# Interface edits in a minibinder designed against a Clostridioides jacalin-like lectin

The target was a jacalin-like lectin from Clostridioides, possibly one domain of a larger protein. The site combined its N-terminal segment with neighbouring strands and loops, presenting hydrophobic side chains among polar and charged ones. The starting design was an 81-residue minibinder.

Target sequence: MCSKYCEFKTFDDTQFAKNRNRVTKIILRGAYVVDAIQLVYDGKYKTPMHGEPFGGTMVSLDLDTDDYIVKISGSIGLYEGGEPYPNSPTRTIGKITFLTKKGKTITAGHETMFKLYRNFTLEAPAGKQIFALKGSYLIRKLREETNKRYLDCLEIANTKDCSAVTSTK

Starting binder sequence: MEYDIWPLRTQEGDYVLFIFLENGKQFQFTAKTPEKVLELLKKEYIKLADDDDDDDDVAEVLKEIYLDLKENIEEFKKRAI

Structure prediction before any mutation:
């Protein structure tokens, strides 16, 4: 549904998360908008870097042994930067915040050159954690004949009972 | 004429369609349903065609977009995020 000069791609970490015990690290990349998301399981198993792996500034949050992701919130809108072909705004995620059970947060994206259209919230059901993600990104051609990826949609792919997480201790 | 189209949802759950034409013109249509969004788009290209000035090529592009989205209404619904 974007121009013929952009390509729509999906990801789903369900199979990657299969047989993992806990999310141990959240990795985000962002600057004006959210560039990429990556989770680490069991101290070593990293998902693909979903989105633009070279965009923005990287930030990360290590989760305590008995901590887990309970909520992801953020914004969707039109980003007016990046100089794409054609030169028009890109629908993307402008800001994202992960919240853990112990109240820790990590945030990326500053909503710069960004027209906000709505906020979203992904929440685990009671007694569960957000365990795997799925979503989409757009590949847009830039003026310099290079491509840039823009995160588009994010959803919960899998949840996990919180009591099952304690087995990784 | 090249163009970008972006379907979105508002916080209240309304459907929004943005159209960005390469000539710099842009359009926004907002309604409670995708079908109503398409009605607004149709009204606009009819209005532009009736105006009898240099907007006939814009009206034709908007009509092309309307017919494509109408034929693919379920894809429009899916892509409105």
């Amino acid at each position: 549904m974007c121009s013929k000069y952009c390509e729509f791609k999906t990801f789903d970490d369900t199979q990657f998360a299969k047989n993992r015990n806990r999310v141990t690290k959240i990795i985000l990349r962002g600057a004006y908008v959210v560039d990429a998301i990556q989770l680490v399981y069991d101290g070593k198993y990293k998902t693909p870097m979903h989105g633009e792996p070279f965009g923005g500034t990287m930030v990360s949050l290590d989760l305590d042994t008995d901590d887990y992701i309970v909520k992801i919130s953020g914004s969707i809108g039109l980003y007016e930067g990046g100089e794409p072909y054609p030169n028009s705004p890109t629908r993307t995620i402008g800001k994202i915040t992960f919240l853990t059970k112990k109240g820790k947060t990590i945030t990326a994206g500053h909503e710069t050159m960004f027209k906000l259209y709505r906020n979203f919230t992904l929440e685990a059901p009671a007694g569960k954690q957000i365990f795997a993600l799925k979503g989409s990104y757009l590949i847009r051609k830039l003026r310099e004949e290079t491509n840039k990826r823009y995160l588009d949609c994010l959803e919960i792919a899998n949840t996990k009972d919180c009591s099952a997480v304690t087995s990784t201790k | 004429m090249e163009y970008d189209i972006w379907p979105l949802r508002t916080q209240e759950g309304d459907y929004v369609l943005f159209i960005f034409l390469e000539n710099g013109k842009q359009f926004q249509f907002t309604a409670k349903t995708p079908e109503k969004v398409l009605e607004l788009l149709k009204k606009e290209y009819i209005k532009l065609a009736d105006d009898d000035d240099d907007d006939d090529d814009v009206a034709e592009v908007l009509k092309e977009i309307y017919l494509d989205l109408k034929e693919n209404i379920e894809e429009f619904k899916k892509r409105a995020i």

All structures were predicted, and the binding outcomes were computed from them rather than measured. Each variant was made from, and compared with, the best design up to that point, called the working design. Edits always refer to binder residues.

## W6R/Q28V

Binder W6, in strand 1, lay against target C2, L78, T90, R91 and L138 and hydrogen-bonded to the backbone of target P89. Binder Q28, in strand 3, only grazed target Y117. W6R/Q28V came out far behind in the prediction, with no reliable pose. Replacing a large aromatic ring with a charged group probably disrupted packing, although this variant could not separate the two edits.

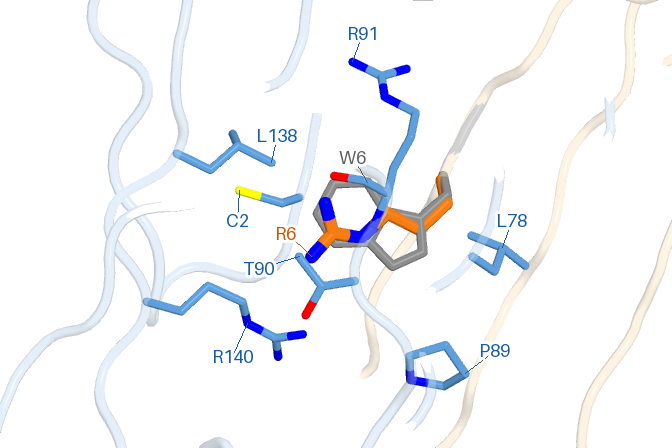
W6R overlaid on the working design's pose near target L78, P89 and L138, with the old side chain gray, the new one orange and target residues blue. The close-ups each come from a single predicted structure, whose polar contacts are dashed; some don't hold up in repeat predictions, and the text doesn't count them.

## W6L

W6L alone put leucine in place of the ring that touched target L78, R91 and L138. Computed binding went down sharply, and the binder could not be placed with confidence. Hydrophobicity alone appeared insufficient, since leucine lacks both the broad face of tryptophan and the ring NH that can bond to the backbone of target P89.

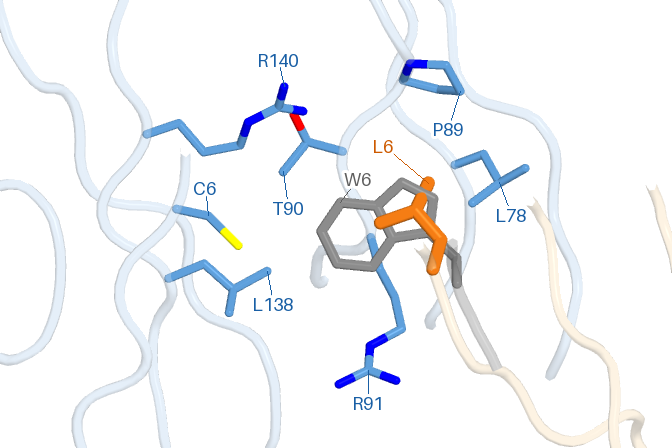
W6L among target L78, P89, T90, R91 and L138.

## E2L/R79I

Binder loop residue E2 touched target K4 and Y5, forming a salt bridge with the lysine. Binder R79, in helix 3, rested on target M1 and F8, and its backbone hydrogen-bonded to target R91. E2L/R79I was much less likely to bind, by the model, and its pose was uncertain. Loss of the salt bridge, a β-branched residue in the helix, or both could have been responsible.

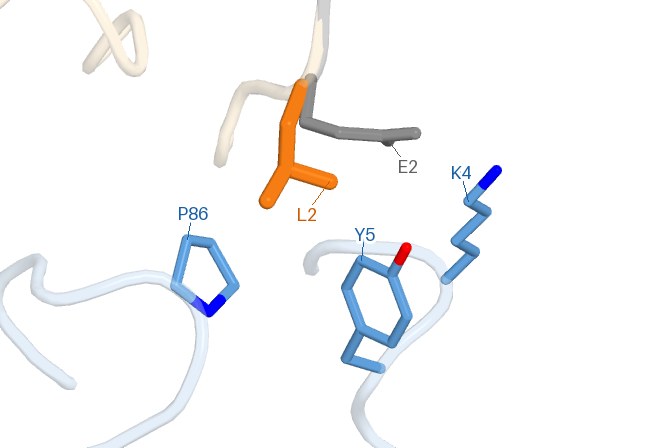
E2L overlaid on the working design's pose beside target K4, Y5 and P86.

## P7D

Binder P7, in strand 1, contacted target M1 and made a backbone hydrogen bond to target R91. P7D was predicted to impair binding severely, and no dependable complex emerged. One plausible cause was the cost of stripping water from a carboxylate beside the nonpolar methionine.

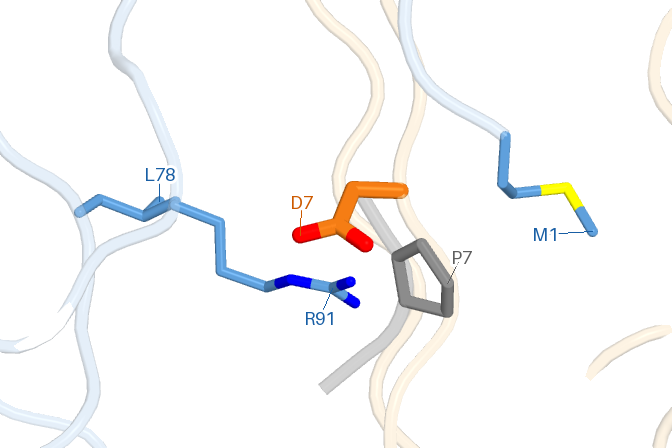
P7D overlaid on the working design's pose near target M1, L78 and R91.

## E2D

E2D shortened the acidic side chain that met target K4 and Y5. Computed binding was essentially unchanged, and the edit was not kept. Binder D2 preserved both the salt bridge and the tyrosine contact, suggesting that either acid could reach these partners.

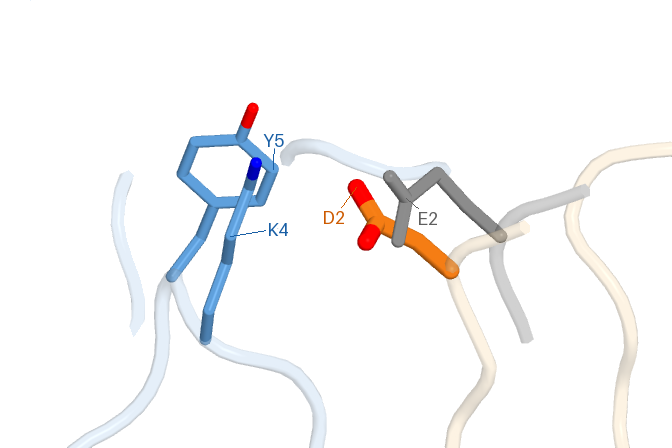
E2D beside target K4 and Y5.

## D4Y/L8F

In strand 1, binder D4 hydrogen-bonded to target S3 and S88, touched P86 and formed a salt bridge with R140. Binder L8 sat against target L78, R91 and Y117. Together, D4Y/L8F was expected to hurt binding.

Binder Y4 lay against target Y5, C6 and R140, while binder F8 added target I76 and G77 to the leucine's contacts. However, the polar bonds of position 4 disappeared, as did the salt bridge from binder E2 to target K4 and the hydrogen bond from binder Q11 to target N119. The extra packing apparently failed to offset these losses, though neither edit was tested alone.

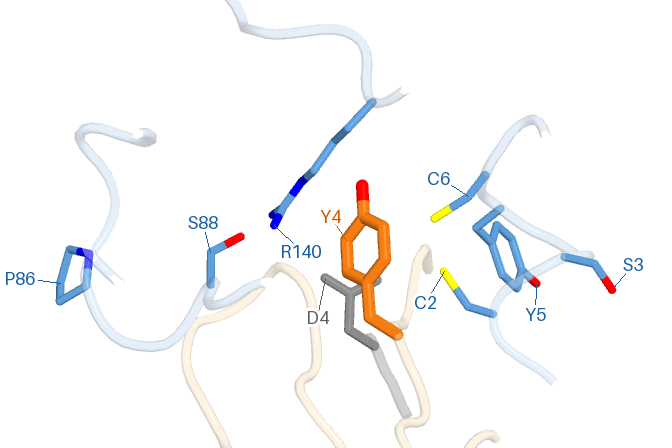
D4Y near target S3, Y5, C6, S88 and R140.

## P7F

P7F placed an aromatic ring where proline had touched target M1. The variant came out level in the prediction and was not adopted. Binder F7 lost the methionine contact but kept the backbone bond to target R91, and binder Q11 gained a backbone bond to target Y117. Proline itself therefore seemed dispensable, pointing to aspartate as the problem in P7D.

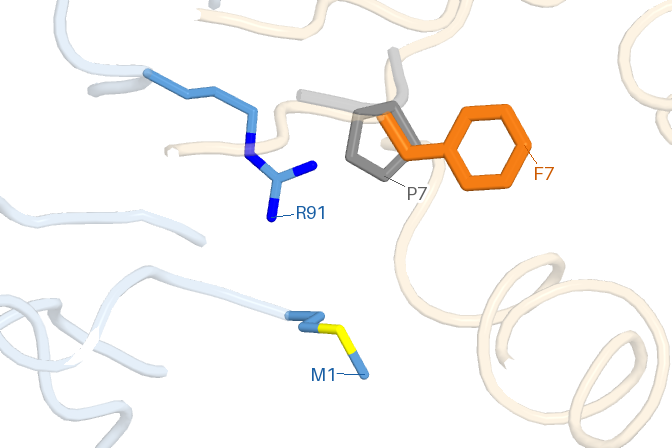
P7F with target M1 and R91.

## R79E

R79E reversed the charge of the helix 3 residue lying on target M1 and F8. By the model, binding became far less likely, and no pose could be trusted. An acid may have been poorly suited to this nonpolar patch, but there were no contacts to confirm that reading.

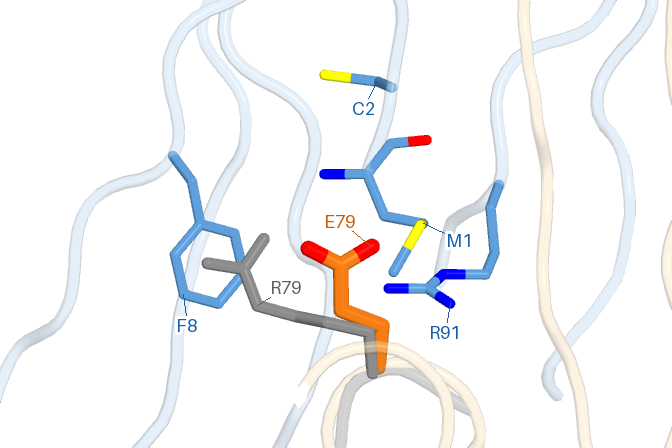
R79E overlaid on the working design's pose near target M1, C2, F8 and R91.

## R79V

R79V offered the same target residues, M1 and F8, a small hydrophobic side chain. It was expected to hurt binding greatly and gave no well-defined complex. Valine is β-branched and fits helices poorly, so it may have disturbed the backbone that bonded to target R91, as isoleucine might have done in E2L/R79I.

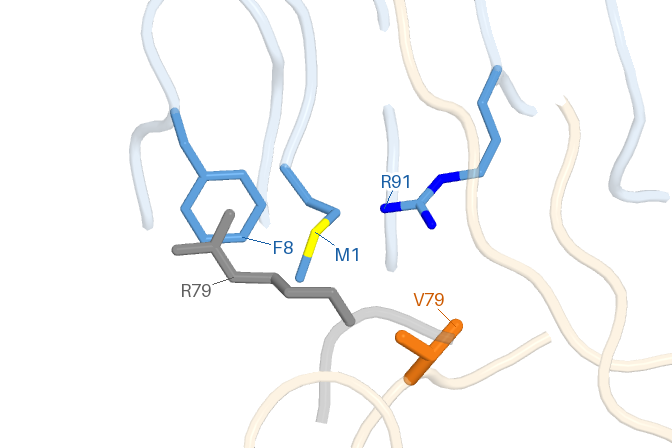
R79V overlaid on the working design's pose beside target M1, F8 and R91.

## F76L

F76L changed a helix 3 residue that had no consistent contact with the target. Predicted binding stayed about the same, so the working design was retained. Binder L76 reached target M1, but this added contact brought no evident benefit.

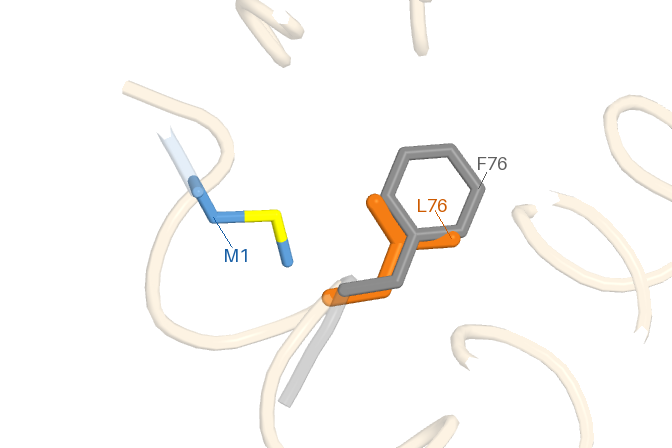
F76L next to target M1.

## D4H/I81D

D4H removed the acid that bonded to target S3, S88 and R140. I81D replaced the binder's terminal isoleucine, which nestled against target R91, D152 and C153 and made a backbone bond to R118. The pair came out behind in the prediction.

Binder H4 hydrogen-bonded to target S3 and R140 and touched Y5 and Y85, but made no salt bridge. Binder D81 formed backbone bonds to target R91 and R118 while losing the isoleucine's packing. Either loss could have mattered, as could repulsion from target D152.

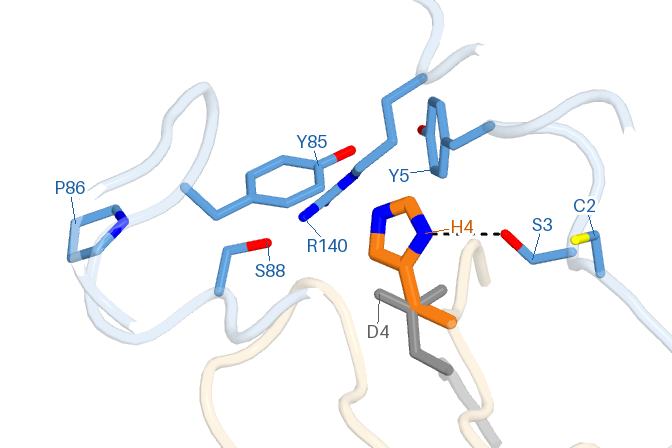
D4H among target S3, Y5, Y85, S88 and R140.

## L8K

L8K introduced a positive charge where leucine had met target L78, R91 and Y117. Computed binding fell steeply, leaving the binder's placement unresolved. A lysine was probably costly to bury in this largely hydrophobic patch, particularly beside an arginine.

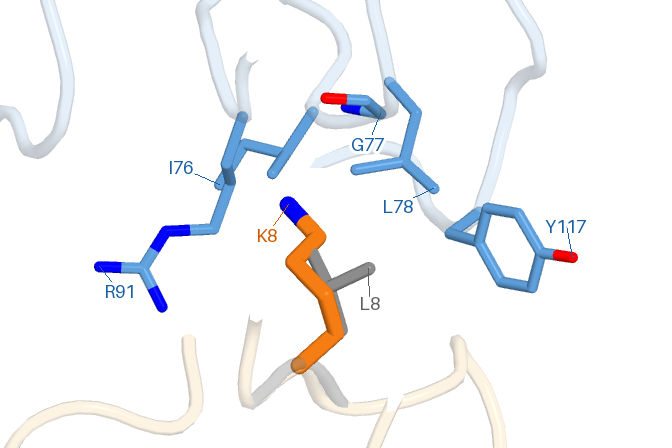
L8K overlaid on the working design's pose near target L78, R91 and Y117.

## F20A/A80K

Binder F20, in strand 2, covered target L78, S88 and P89, whereas binder A80, in the terminal loop, only brushed target R91. F20A/A80K was predicted to impair binding heavily and produced no convincing pose. Removing the ring may have cost important packing, and the lysine may have repelled target R91, but their effects could not be separated.

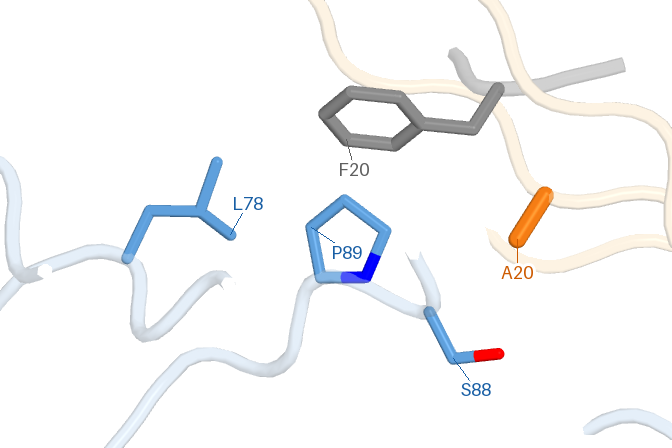
F20A facing target L78, S88 and P89.

## E2D/Q28E

E2D again shortened the acid next to target K4 and Y5, while Q28E put a charge on the strand 3 residue that skimmed target Y117. This variant came out ahead in the prediction and became the working design.

Binder D2 kept its salt bridge and added a hydrogen bond to target Y5. Binder E28 formed a salt bridge with target K115 and both touched and hydrogen-bonded to target Y117. Binder Q11 also gained a backbone bond to that tyrosine, and the packing of binder F18 and F20 shifted. Because E2D alone had been neutral, the new charge pair from Q28E was the likelier cause, although the edits may have acted together.

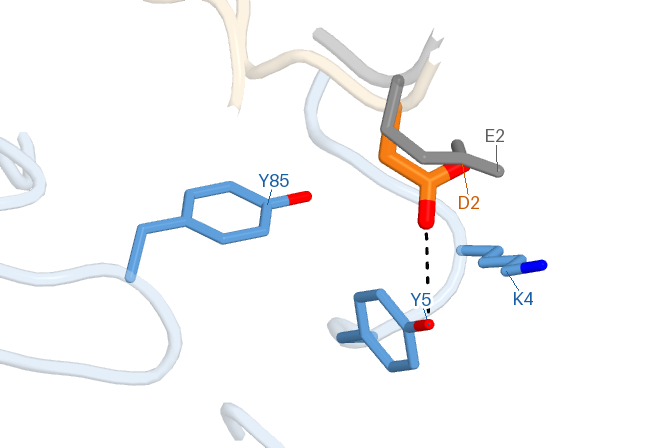
E2D with target K4, Y5 and Y85.

## E22M

In the design now carrying E2D/Q28E, binder loop residue E22 leaned on target Y85. E22M was predicted to improve binding and was carried forward. Binder M22 lay against target Y5 instead, and a flexible, nonpolar side chain probably suited this tyrosine-lined edge better than a carboxylate.

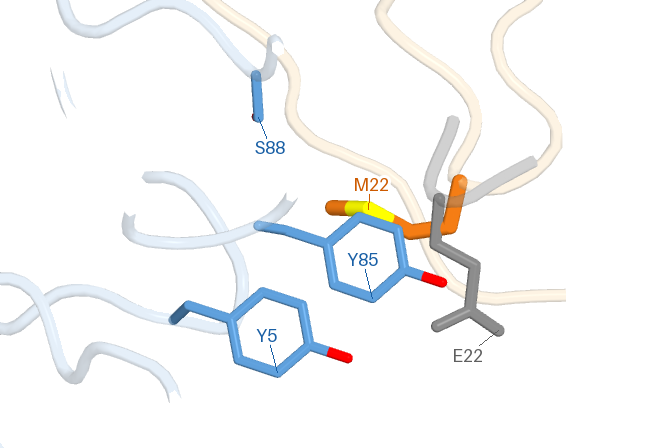
E22M near target Y5, Y85 and S88.

## I5M/R79N

Binder I5, in strand 1, touched target M1, and binder R79 still lay across target M1 and F8. I5M/R79N was about as likely to bind as the working design, by the model, and was set aside. Both new residues contacted target M1, and binder N79 kept the backbone bond to target R91 while losing target F8. Arginine was thus not essential in this background, perhaps because asparagine is neither acidic nor β-branched.

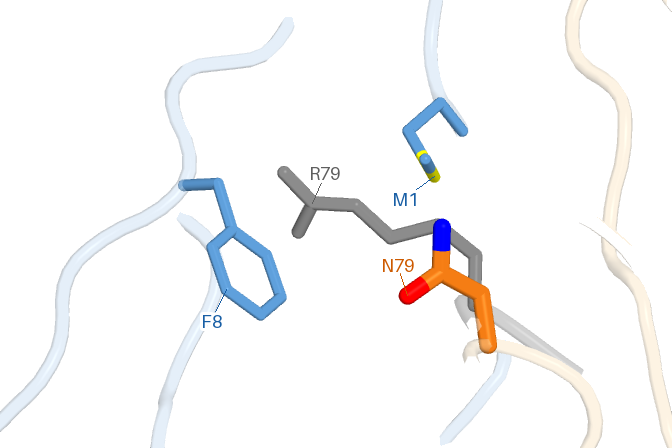
R79N beside target M1 and F8.

## I5M

I5M alone exchanged one hydrophobic neighbour of target M1 for another. Computed binding held steady, and isoleucine was retained. Binder M5 made the same contact, which suggested that this edit had not masked a large effect of R79N.

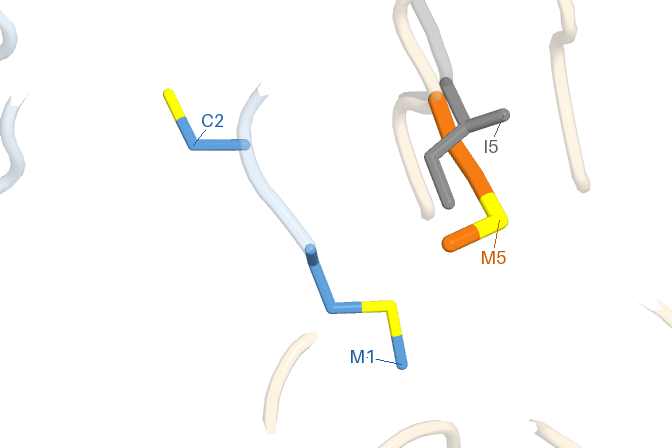
I5M with target M1 and C2.

## I5M/Q11E

I5M, beside target M1, was paired with Q11E. Binder loop residue Q11 had touched target R118 and N119 and hydrogen-bonded to the backbones of target Y117 and N119. Computed binding went down, and neither edit was kept.

Binder M5 still met target M1, and binder E11 retained both hydrogen bonds but no longer packed against target N119. The neutral result for I5M implicated Q11E, though so small a change in contacts did not fully explain the decline.

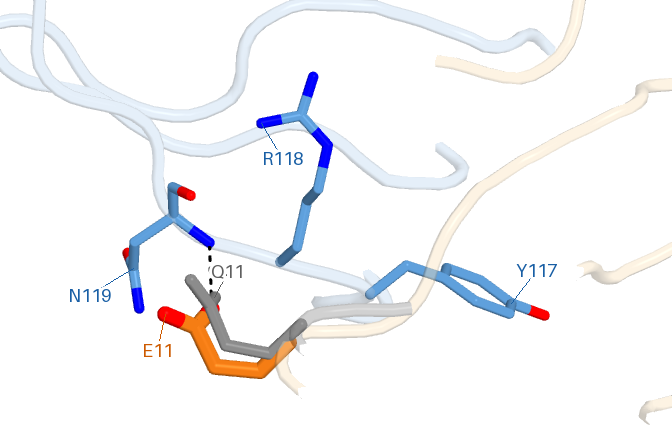
Q11E alongside target Y117, R118 and N119.

## E2D/E22M/Q28E

The best design overall carried E2D/E22M/Q28E. It came out far ahead of the starting design in the prediction, and its interface was modelled with confidence.

Final binder sequence: MDYDIWPLRTQEGDYVLFIFLMNGKQFEFTAKTPEKVLELLKKEYIKLADDDDDDDDVAEVLKEIYLDLKENIEEFKKRAI

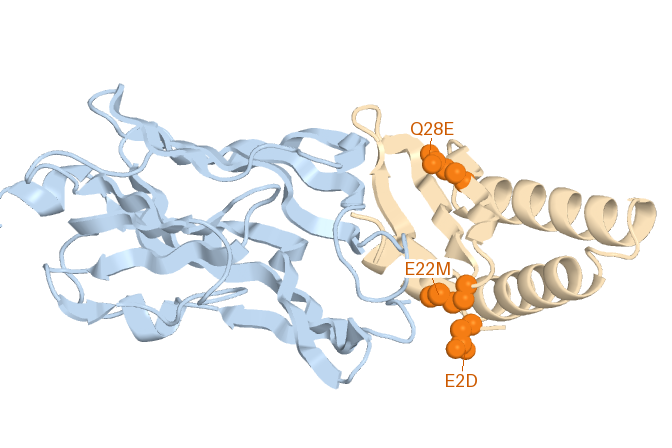
The whole final complex, with the target pale blue, the binder pale orange and the side chains of E2D/E22M/Q28E as orange spheres.

## What the predictions favored

The predictions favored a hydrophobic centre over target L78, P89, R91 and Y117. Binder W6 was its clearest requirement, since even leucine could not replace it. Binder position 8 suited a nonpolar side chain, and position 7 accepted proline or phenylalanine. Binder F20 and I81 also appeared worth keeping, although that evidence came from paired edits.

Around this centre, the favored design placed acids at binder positions 2, 4 and 28, opposite target K4, R140 and K115, respectively. It also had methionine at position 22 against target Y5 and neutral glutamine at position 11 beside target N119. Binder position 79 kept its backbone bond to target R91 with arginine or, in the later background, asparagine.

The changes to avoid, by the model, were a smaller aliphatic residue at binder position 6, aspartate at 7, lysine at 8, an acidic or β-branched residue at 79 and, less certainly, an acid at 11. Predicted gains came from leaving the hydrophobic centre intact and matching the charged and aromatic target residues at its rim.